# Nanobody substitutions against an Actinomycetes anti-anti-sigma factor

The target is an anti-anti-sigma factor from Actinomycetes, or possibly one domain of it.

Target sequence: MLQSGGGAGLTLLTTVRDDALVLVTAAGEIDAASVGDFRLVLAQACGVGDKLVVDLSRVRFLSCAGLRALEEASRERPALSVVATGRLVLRAFDVSGVGDAVDVRPRLTEACAFARA

Starting nanobody, numbered sequentially along the chain: EVQVVESGGGLVQPGGSLRLSCAASGFSFGTRIIAYGWYRQAPGNQHERVAIIYSDGDTDYPDSVKGRFTISRDNAKNTGYLQMNSLKSEDTAVYYCATYVRAPGRDAVVYWGQGTQVTVSS

Structure prediction before any mutation:
Amino acid sequence: MLQSGGGAGLTLLTTVRDDALVLVTAAGEIDAASVGDFRLVLAQACGVGDKLVVDLSRVRFLSCAGLRALEEASRERPALSVVATGRLVLRAFDVSGVGDAVDVRPRLTEACAFARA
Amino acid sequence: EVQVVESGGGLVQPGGSLRLSCAASGFSFGTRIIAYGWYRQAPGNQHERVAIIYSDGDTDYPDSVKGRFTISRDNAKNTGYLQMNSLKSEDTAVYYCATYVRAPGRDAVVYWGQGTQVTVSS
């Protein structure tokens, strides 16, 4: 069952694992129409726990506003880690410089290990 | 589809009380609510958990509300409650209910309500 907090073209799901790790899974596009929902879900997830992973492996587009939302969340949760595999998404982190402030990993297991450390 | 609806917010004087309700429905067969959490967000502040109650009845509260807020649950009604006493202006916020829902062997999914406004003002 997916959380209905996602906007047009974006699906968001928040889960909590047995060790209190909070996982936000996103699919689709994080753009002007959906970034408000993305920001809200991230802020809520930060309230749930200290260990936060955001899985963007199924995200096809990540806007500047979406990158800022992740940067904001990382200030609240310094152990935040992002899963990203798509070429356009990885380029967005690189070009914006947000990848210097936000931990980005190619695999969920690696992101979870960072968040737990 | 799971729906979570908060009610009971409003305007109250300092020192007053409010009782919030969190009604949950639409669960898939074989799932259960393992916890209710109440969270609040005031403008300019982070989301803060103010109470959580687990299926075994265990509760937890931050120091900011301990002794003033009491969380409870009615499993027959799939409803969680937050009794807020001795309210202060600092308690002014939008209050959100989160339900933690699990099927055996799976991670818990968190479902949020839309929020209910609590305003404490003289």

All structures and outcomes here are computed rather than measured, with each effect judged by comparing how the predicted interfaces score.

1. A108P ranks far worse than the starting nanobody. In the starting design, A108 lies in the binder's CDR3 loop and forms a backbone-to-backbone hydrogen bond with target V16. With proline there, the nanobody cannot be placed on the target with confidence, so there are no new contacts to compare. Proline restricts backbone geometry and has no amide hydrogen, but nothing here shows that either property is responsible. The result applies to proline in this particular sequence, and the starting design remains the current lead.

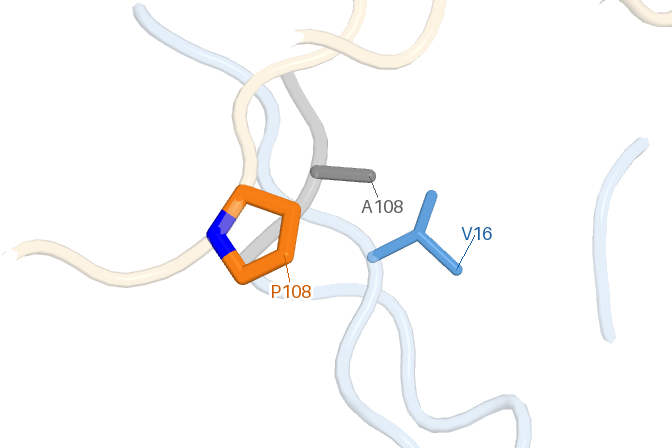
A108P beside target V16, with the old side chain in gray, the new one in orange and the target in blue. These views use one predicted model apiece and draw its polar contacts as dashes; a bond that most other predictions lack is treated as absent in the text.

2. Y100V+A108W is predicted to impair binding severely. In the current lead, CDR3 residue Y100 rests against target V16 and V48, while binder A108 makes its main-chain hydrogen bond to the same V16. The mutant shrinks an aromatic side chain that covers nonpolar surface and adds a very bulky one nearby, and it yields no reliable complex. Lost packing or crowding could each contribute, but the effects of the two substitutions cannot be separated. Neither is kept.

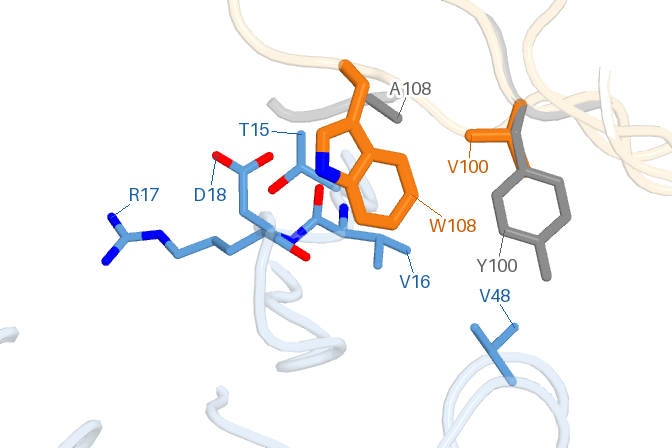
Y100V+A108W overlaid on the earlier design's pose, with target T15, V16, R17, D18 and V48.

3. With F29S+A108P, predicted binding is much weaker than for the current lead. Binder F29 is in CDR1 and has no consistent contact with the target, whereas A108 is hydrogen-bonded to the backbone of target V16. The mutant's position on the target is uncertain. A108P alone already causes a large drop in this background, so the result says little about F29S, except that exchanging this aromatic residue for a small polar one does not make up for the proline. Both substitutions are dropped.

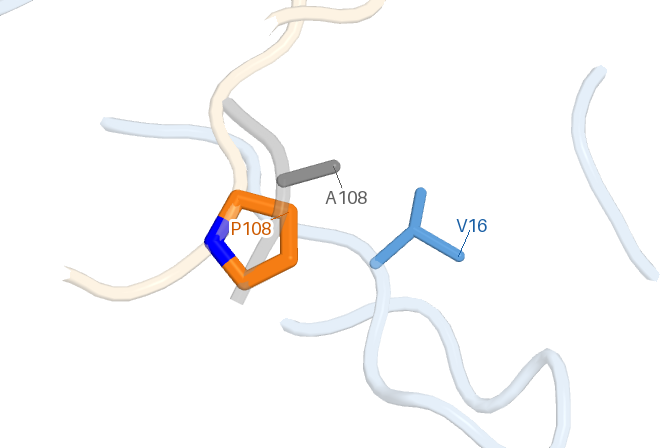
The A108P substitution of this mutant, superimposed on the earlier design's pose next to target V16.

4. D107E is computed to be strongly unfavorable. D107, in the binder's CDR3, lies against target R17 and forms a salt bridge with it. Glutamate keeps the negative charge and adds just one methylene group, yet the prediction no longer settles on a binding mode. Charge alone is evidently not enough at this position. One plausible reading is that the short aspartate fits the space beside the arginine, while a longer, more flexible side chain is harder to accommodate. The current lead keeps D107.

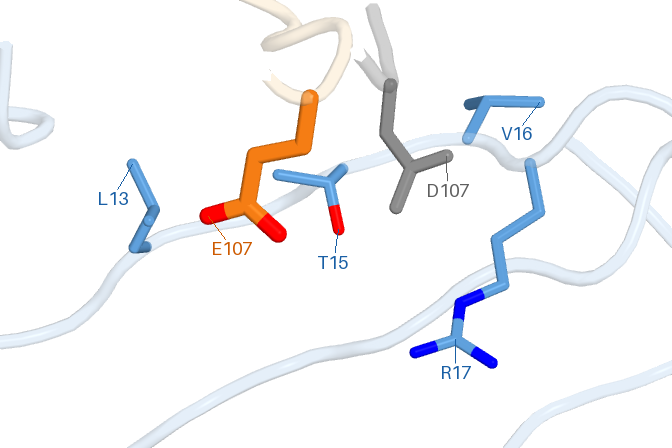
D107E placed on the earlier design's pose, near target L13, T15, V16 and R17.

5. V110S is far inferior to the current lead by the score. Binder V110, near the end of CDR3, both touches target T14 and shares a backbone hydrogen bond with it, holding the loop alongside a target strand. Serine could in principle make the same main-chain bond, but the mutant has no dependable bound structure. This suggests that the side chain matters too. Valine is nonpolar and β-branched, which suits packing and an extended backbone, and serine has neither property. The substitution is not retained.

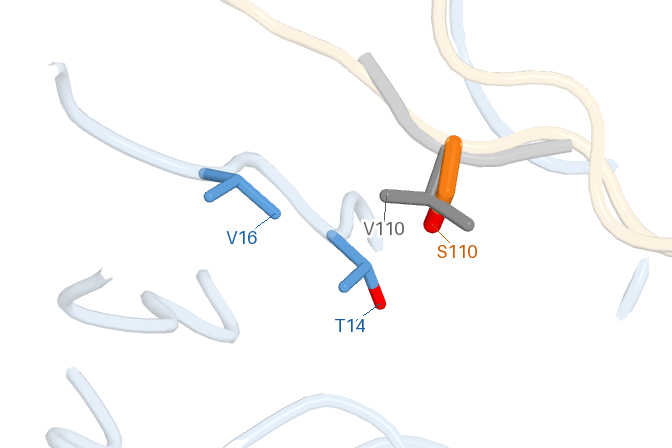
V110S overlaid on the earlier design's pose, with target T14 and V16.

6. V101L ranks better than the current lead. Position 101 is in the binder's CDR3, next to Y100, but neither the old valine nor the new leucine makes a persistent contact with the target. The contacts therefore do not explain the gain. Leucine is larger and branches farther from the backbone, so it might alter how the loop sits against the rest of the nanobody, though that is conjecture. V101L is carried forward, and this mutant becomes the current lead.

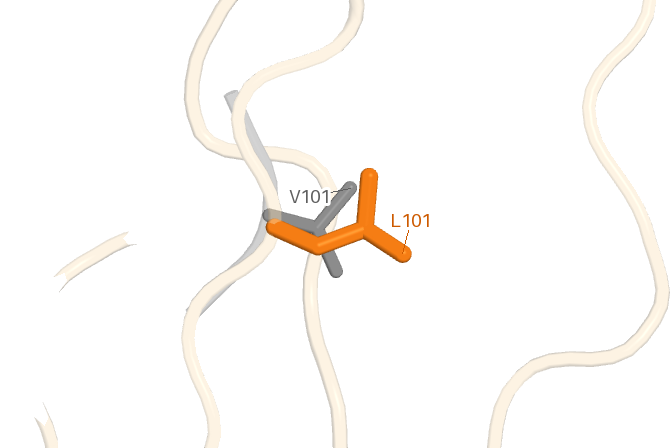
V101L in close-up, with no target residue near enough to be drawn.

7. V110I is predicted to improve binding. Isoleucine preserves what valine does at this CDR3 position, namely the backbone hydrogen bond and the packing with target T14. It also reaches target V16 on the same strand and V48 on a helix. The likely benefit is that the extra carbon covers more of the nonpolar surface between strand and helix while the residue stays β-branched. That reading agrees with the large loss seen for the smaller, polar serine. V110I joins V101L in the current lead.

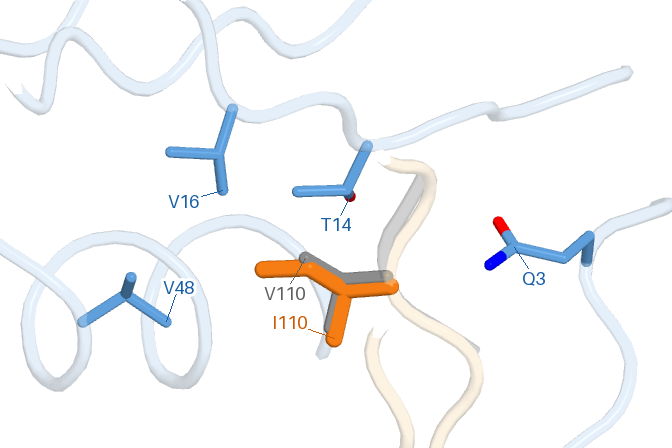
V110I with target Q3, T14, V16 and V48.

8. For V109T, predicted binding is much weaker. In the current lead, CDR3 residue V109 lies against target L13 and T15, which alternate along the strand with the residues that binder I110 touches. Threonine still meets target L13 but loses the contact with T15. Valine and threonine have nearly the same shape, and the main difference is a hydroxyl in place of a methyl group. The size of the drop thus suggests that this site is poorly suited to a polar group. V109 stays.

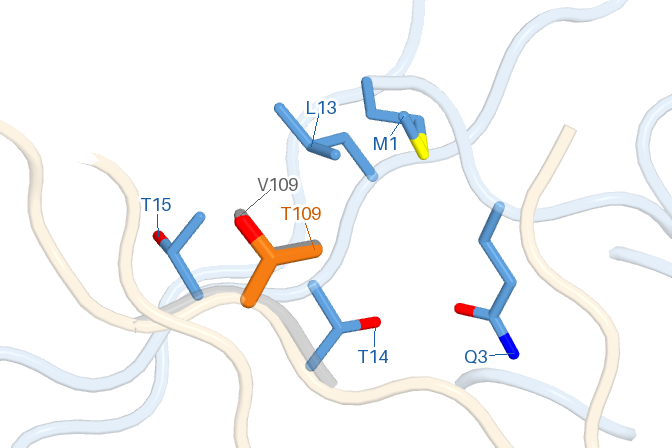
V109T with target M1, Q3, L13, T14 and T15.

9. G30T+R102K is computed to be favorable. Binder position 30 is in CDR1 and position 102 is in CDR3, and neither engages the target consistently before or after the change. Threonine allows less backbone freedom than glycine, while lysine keeps arginine's positive charge on a smaller end group. An indirect effect on loop shape is possible, but the contacts offer no explanation, and the gain cannot be assigned to either substitution alone. Both pass into the current lead, alongside V101L and V110I.

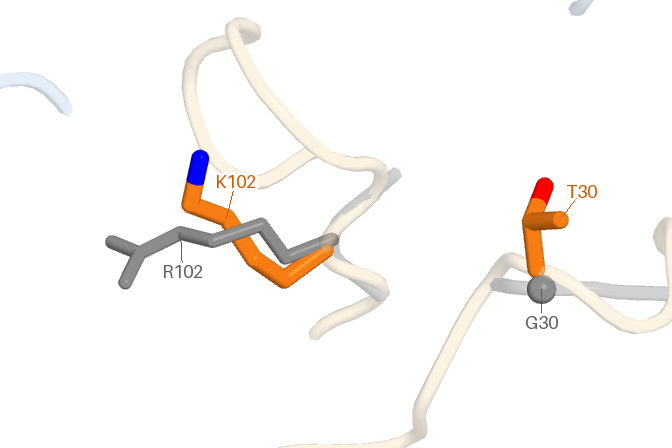
G30T+R102K in close-up, with no target residue close enough to show.

10. I110R ranks far worse than the current lead. Binder I110 is hydrogen-bonded to the backbone of target T14 and nestles against T14, V16 and V48. With arginine in its place, no trustworthy arrangement of the two proteins emerges. Arginine is long and charged, and its guanidinium group is costly to remove from water without a polar partner. A surface formed largely by valines probably offers little in return, in keeping with the apparent preference for a compact nonpolar residue here. I110 is retained.

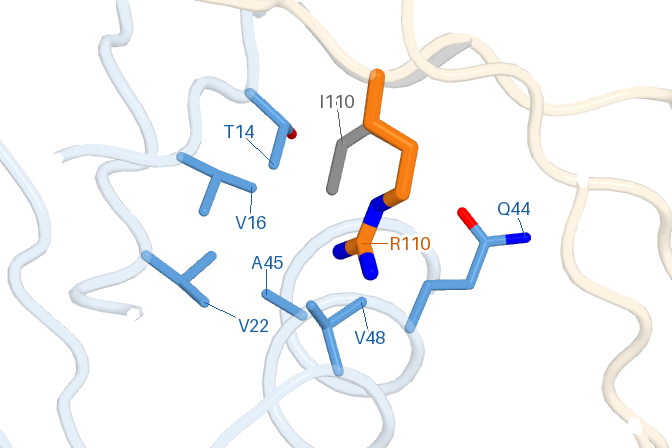
I110R superimposed on the earlier design's pose, among target T14, V16, V22, Q44, A45 and V48.

11. V109T+I110L is predicted to impair binding greatly. In the current lead, binder V109 contacts target L13 and T15, and I110 contacts target T14, V16 and V48 in addition to making its backbone bond. The mutant's placement is too uncertain to show which of these interactions survive. Leucine is as large as isoleucine and similarly nonpolar, but lacks its β-branch. However, V109T alone causes a large loss in mutant 8 and could account for this one, so the effect of leucine remains unknown. Neither substitution is adopted.

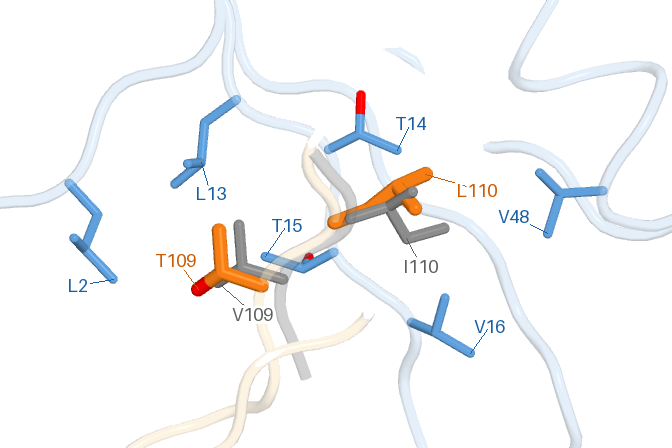
V109T+I110L laid over the earlier design's pose, with target L2, L13 through V16, and V48.

12. By the score, Y100L is far inferior. Binder Y100 touches target V16 in the current lead, and leucine keeps that contact. The losses appear elsewhere: binder framework residue Y39 no longer meets target G47, and binder D107 no longer packs against target R17. The tyrosine may therefore help position both CDR3 and the framework on the target, in a way that a smaller aliphatic residue cannot. The poor result for the pair containing Y100V is compatible with this idea, though it is not a separate test. Y100 stays.

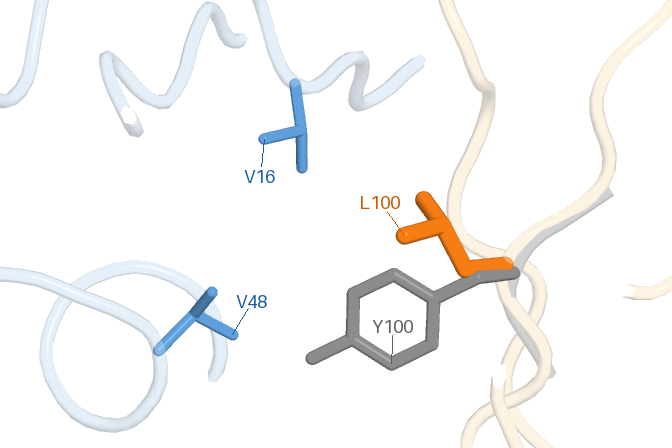
Y100L with target V16 and V48.

13. D107W+A108L is computed to be highly unfavorable. In the current lead, these CDR3 neighbors supply the salt bridge and packing with target R17 and the backbone hydrogen bond with target V16. The mutant gives no credible model of the complex. Tryptophan can stack against arginine in some settings, but it cannot form a salt bridge, and both substitutions add considerable bulk close to the target strand. Lost charge, crowding or both may be involved, and neither substitution can be singled out. The current lead is unchanged.

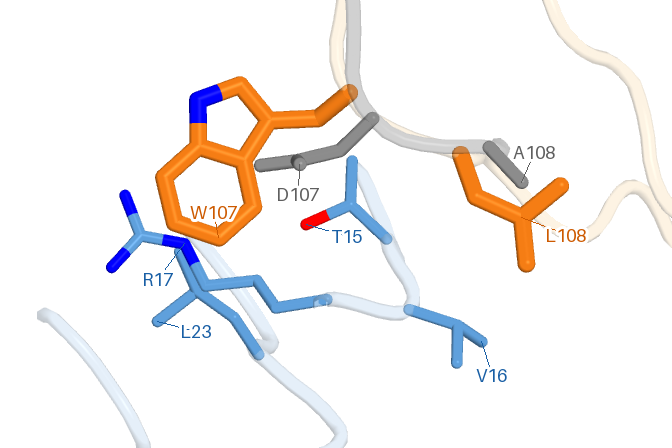
D107W+A108L overlaid on the earlier design's pose, with target T15, V16, R17 and L23.

14. V109D makes predicted binding far weaker. The binder's valine sits against target L13 and T15, whereas the aspartate mutant has no well-defined position on the target. In the existing arrangement, aspartate would bring a negative charge next to a leucine side chain, and it is also less inclined than valine to adopt a strand conformation. Together with V109T, this points to a need for nonpolar character at position 109, since both a neutral polar replacement and a charged one fare badly. V109 is kept.

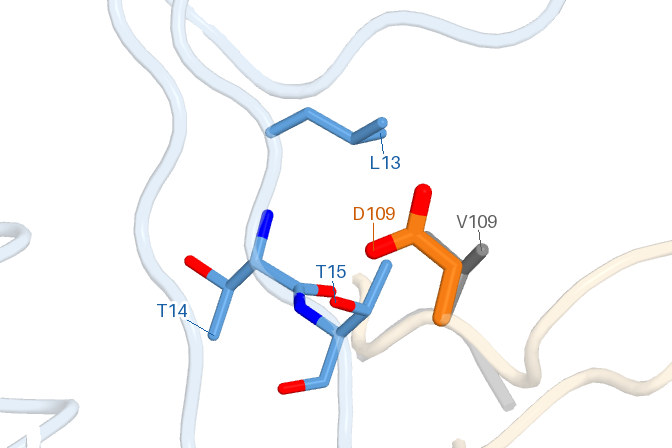
V109D placed on the earlier design's pose, beside target L13, T14 and T15.

15. D58S is superior to the current lead by the score. Position 58 lies in the binder's CDR2, and neither aspartate nor serine has a stable contact with the target there. The substitution removes a negative charge and leaves a small polar side chain. It could affect the local turn or the nanobody's overall charge, but the contacts do not reveal the cause. D58S is carried forward, so the current lead now contains G30T+D58S+V101L+R102K+V110I.

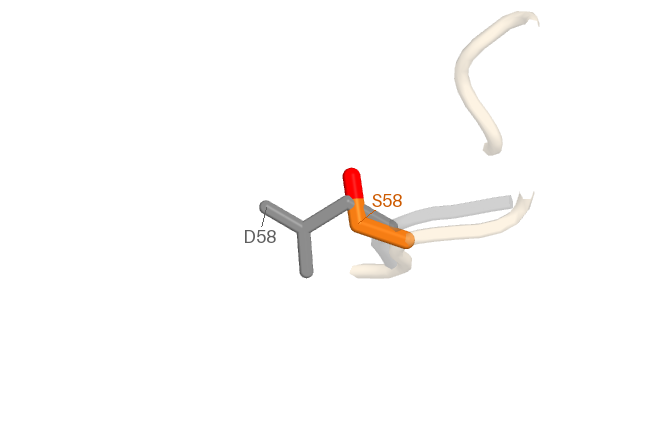
D58S in close-up, with no target residue within drawing range.

16. V109Q+I110T ranks much worse. In the current lead, binder V109 touches target L13, while I110 retains its backbone bond to target T14 and its packing with T14, V16 and V48. The mutant makes both CDR3 residues polar, and its modelled complex is too uncertain to interpret. Threonine preserves the β-branch at 110 but offers less nonpolar surface, and glutamine puts a longer, amide-bearing side chain at 109. The loss agrees with the earlier polar substitutions at each site, although their shares in it are unknown. Both are discarded.

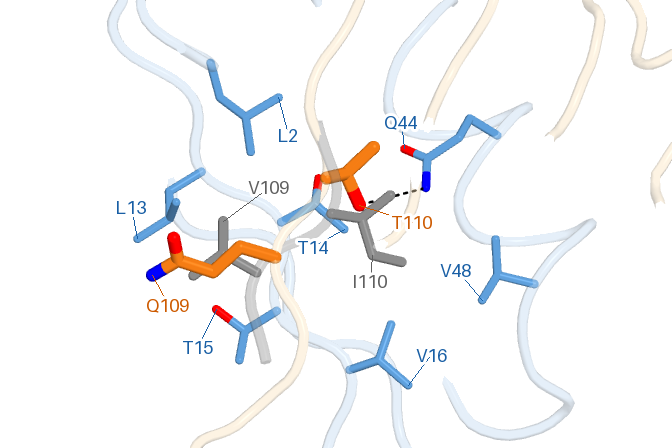
V109Q+I110T with target L2, L13 through V16, Q44 and V48.

17. A108P, now made in the current lead, ranks about the same as that design. Like alanine, proline forms a backbone hydrogen bond with target V16. Since proline has no amide hydrogen to donate, the bond presumably uses the carbonyl oxygen of binder residue 108. The result contrasts with mutants 1 and 3, where the same substitution accompanies a large loss. The substitutions gained since then appear to make proline tolerable, though the contacts do not show which ones or how. An outcome in one background need not carry over to another. With no gain from proline, A108 stays.

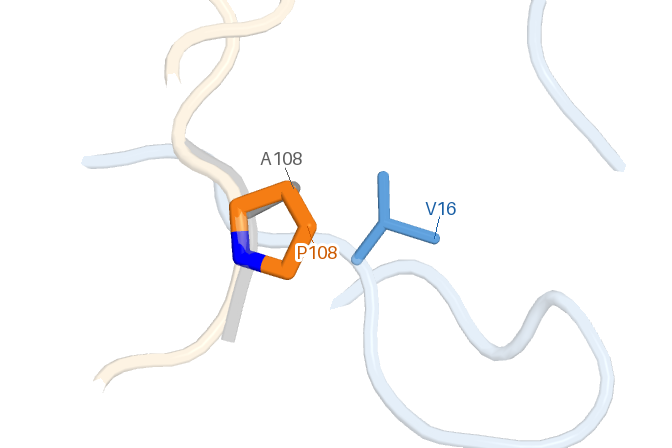
A108P in close-up next to target V16.

18. A108K is predicted to impair binding. Lysine maintains the main-chain hydrogen bond with target V16 and adds packing against that residue, so the mutant ranks lower despite gaining a contact. A possible reason is that a long, charged side chain beside a nonpolar valine costs more in solvation and flexibility than the contact returns. A preference for compact residues at binder position 108 would also fit the tolerance of proline in this background and the losses for the pairs containing tryptophan or leucine. The current lead keeps alanine.

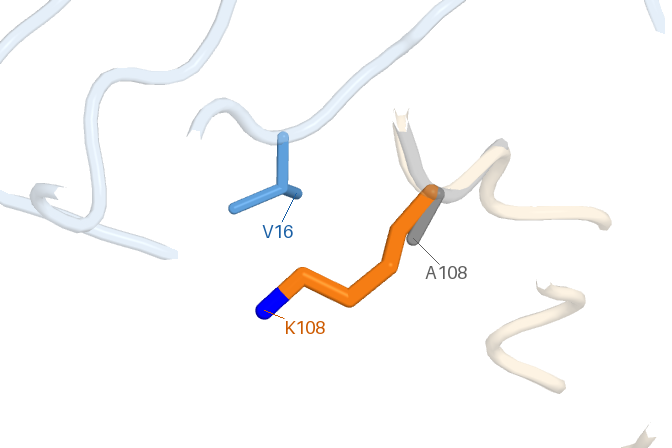
A108K in close-up with target V16.

19. With D107G, predicted binding is weaker. Removing the binder's aspartate side chain eliminates both the salt bridge and the packing with target R17, and glycine makes only a glancing contact with target V16. Elsewhere, binder V109 regains contact with target T15, but the mutant still falls behind. The drop is less severe than that of D107E or D107W+A108L. Having no side chain here may be easier to tolerate than having an oversized one, although those mutants come from different backgrounds. D107 is retained.

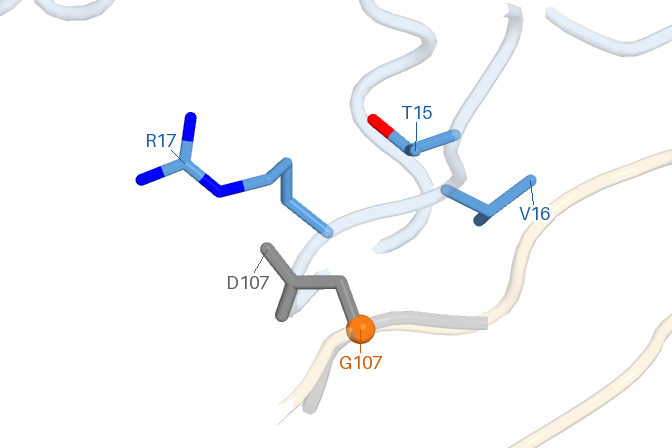
D107G with target T15, V16 and R17.

The best design overall is mutant 15, which carries G30T+D58S+V101L+R102K+V110I. It ranks far better than the starting nanobody, and its interface is predicted with confidence.

Final sequence: EVQVVESGGGLVQPGGSLRLSCAASGFSFTTRIIAYGWYRQAPGNQHERVAIIYSDGSTDYPDSVKGRFTISRDNAKNTGYLQMNSLKSEDTAVYYCATYLKAPGRDAVIYWGQGTQVTVSS

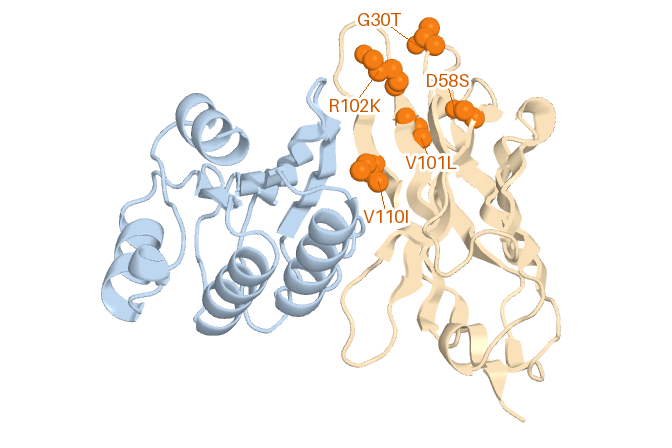
The whole final complex, with the target in pale blue, the binder in pale orange and the side chains that differ from the start as orange spheres.

Against this target, the predictions favor a CDR3 that runs along the target strand from L13 to R17, held by backbone hydrogen bonds from binder 108 to target V16 and from binder 110 to target T14. The nanobody framework covers the adjacent helical surface: Y39 meets target G47 and V48, Q46 meets target E76, H47 meets target A43 and Q44, and W112 meets target Q44 and V48. These framework residues are the same in every mutant, so their preferences are untested. Outside the direct contacts, V101L, D58S and the pair G30T+R102K are computed to help for reasons that remain unclear.

Within CDR3, the predictions favor tyrosine at 100, a short acidic aspartate at 107 facing target R17, and a compact residue at 108, where alanine is the safer choice and proline depends on the background. They favor nonpolar side chains at the next two positions, with valine at 109 against target L13 and isoleucine at 110 spanning target T14, V16 and V48. They argue against smaller aliphatic residues at 100, lengthening or removing the acidic side chain at 107, lysine and possibly other large residues at 108, and polar or charged residues at 109 and 110.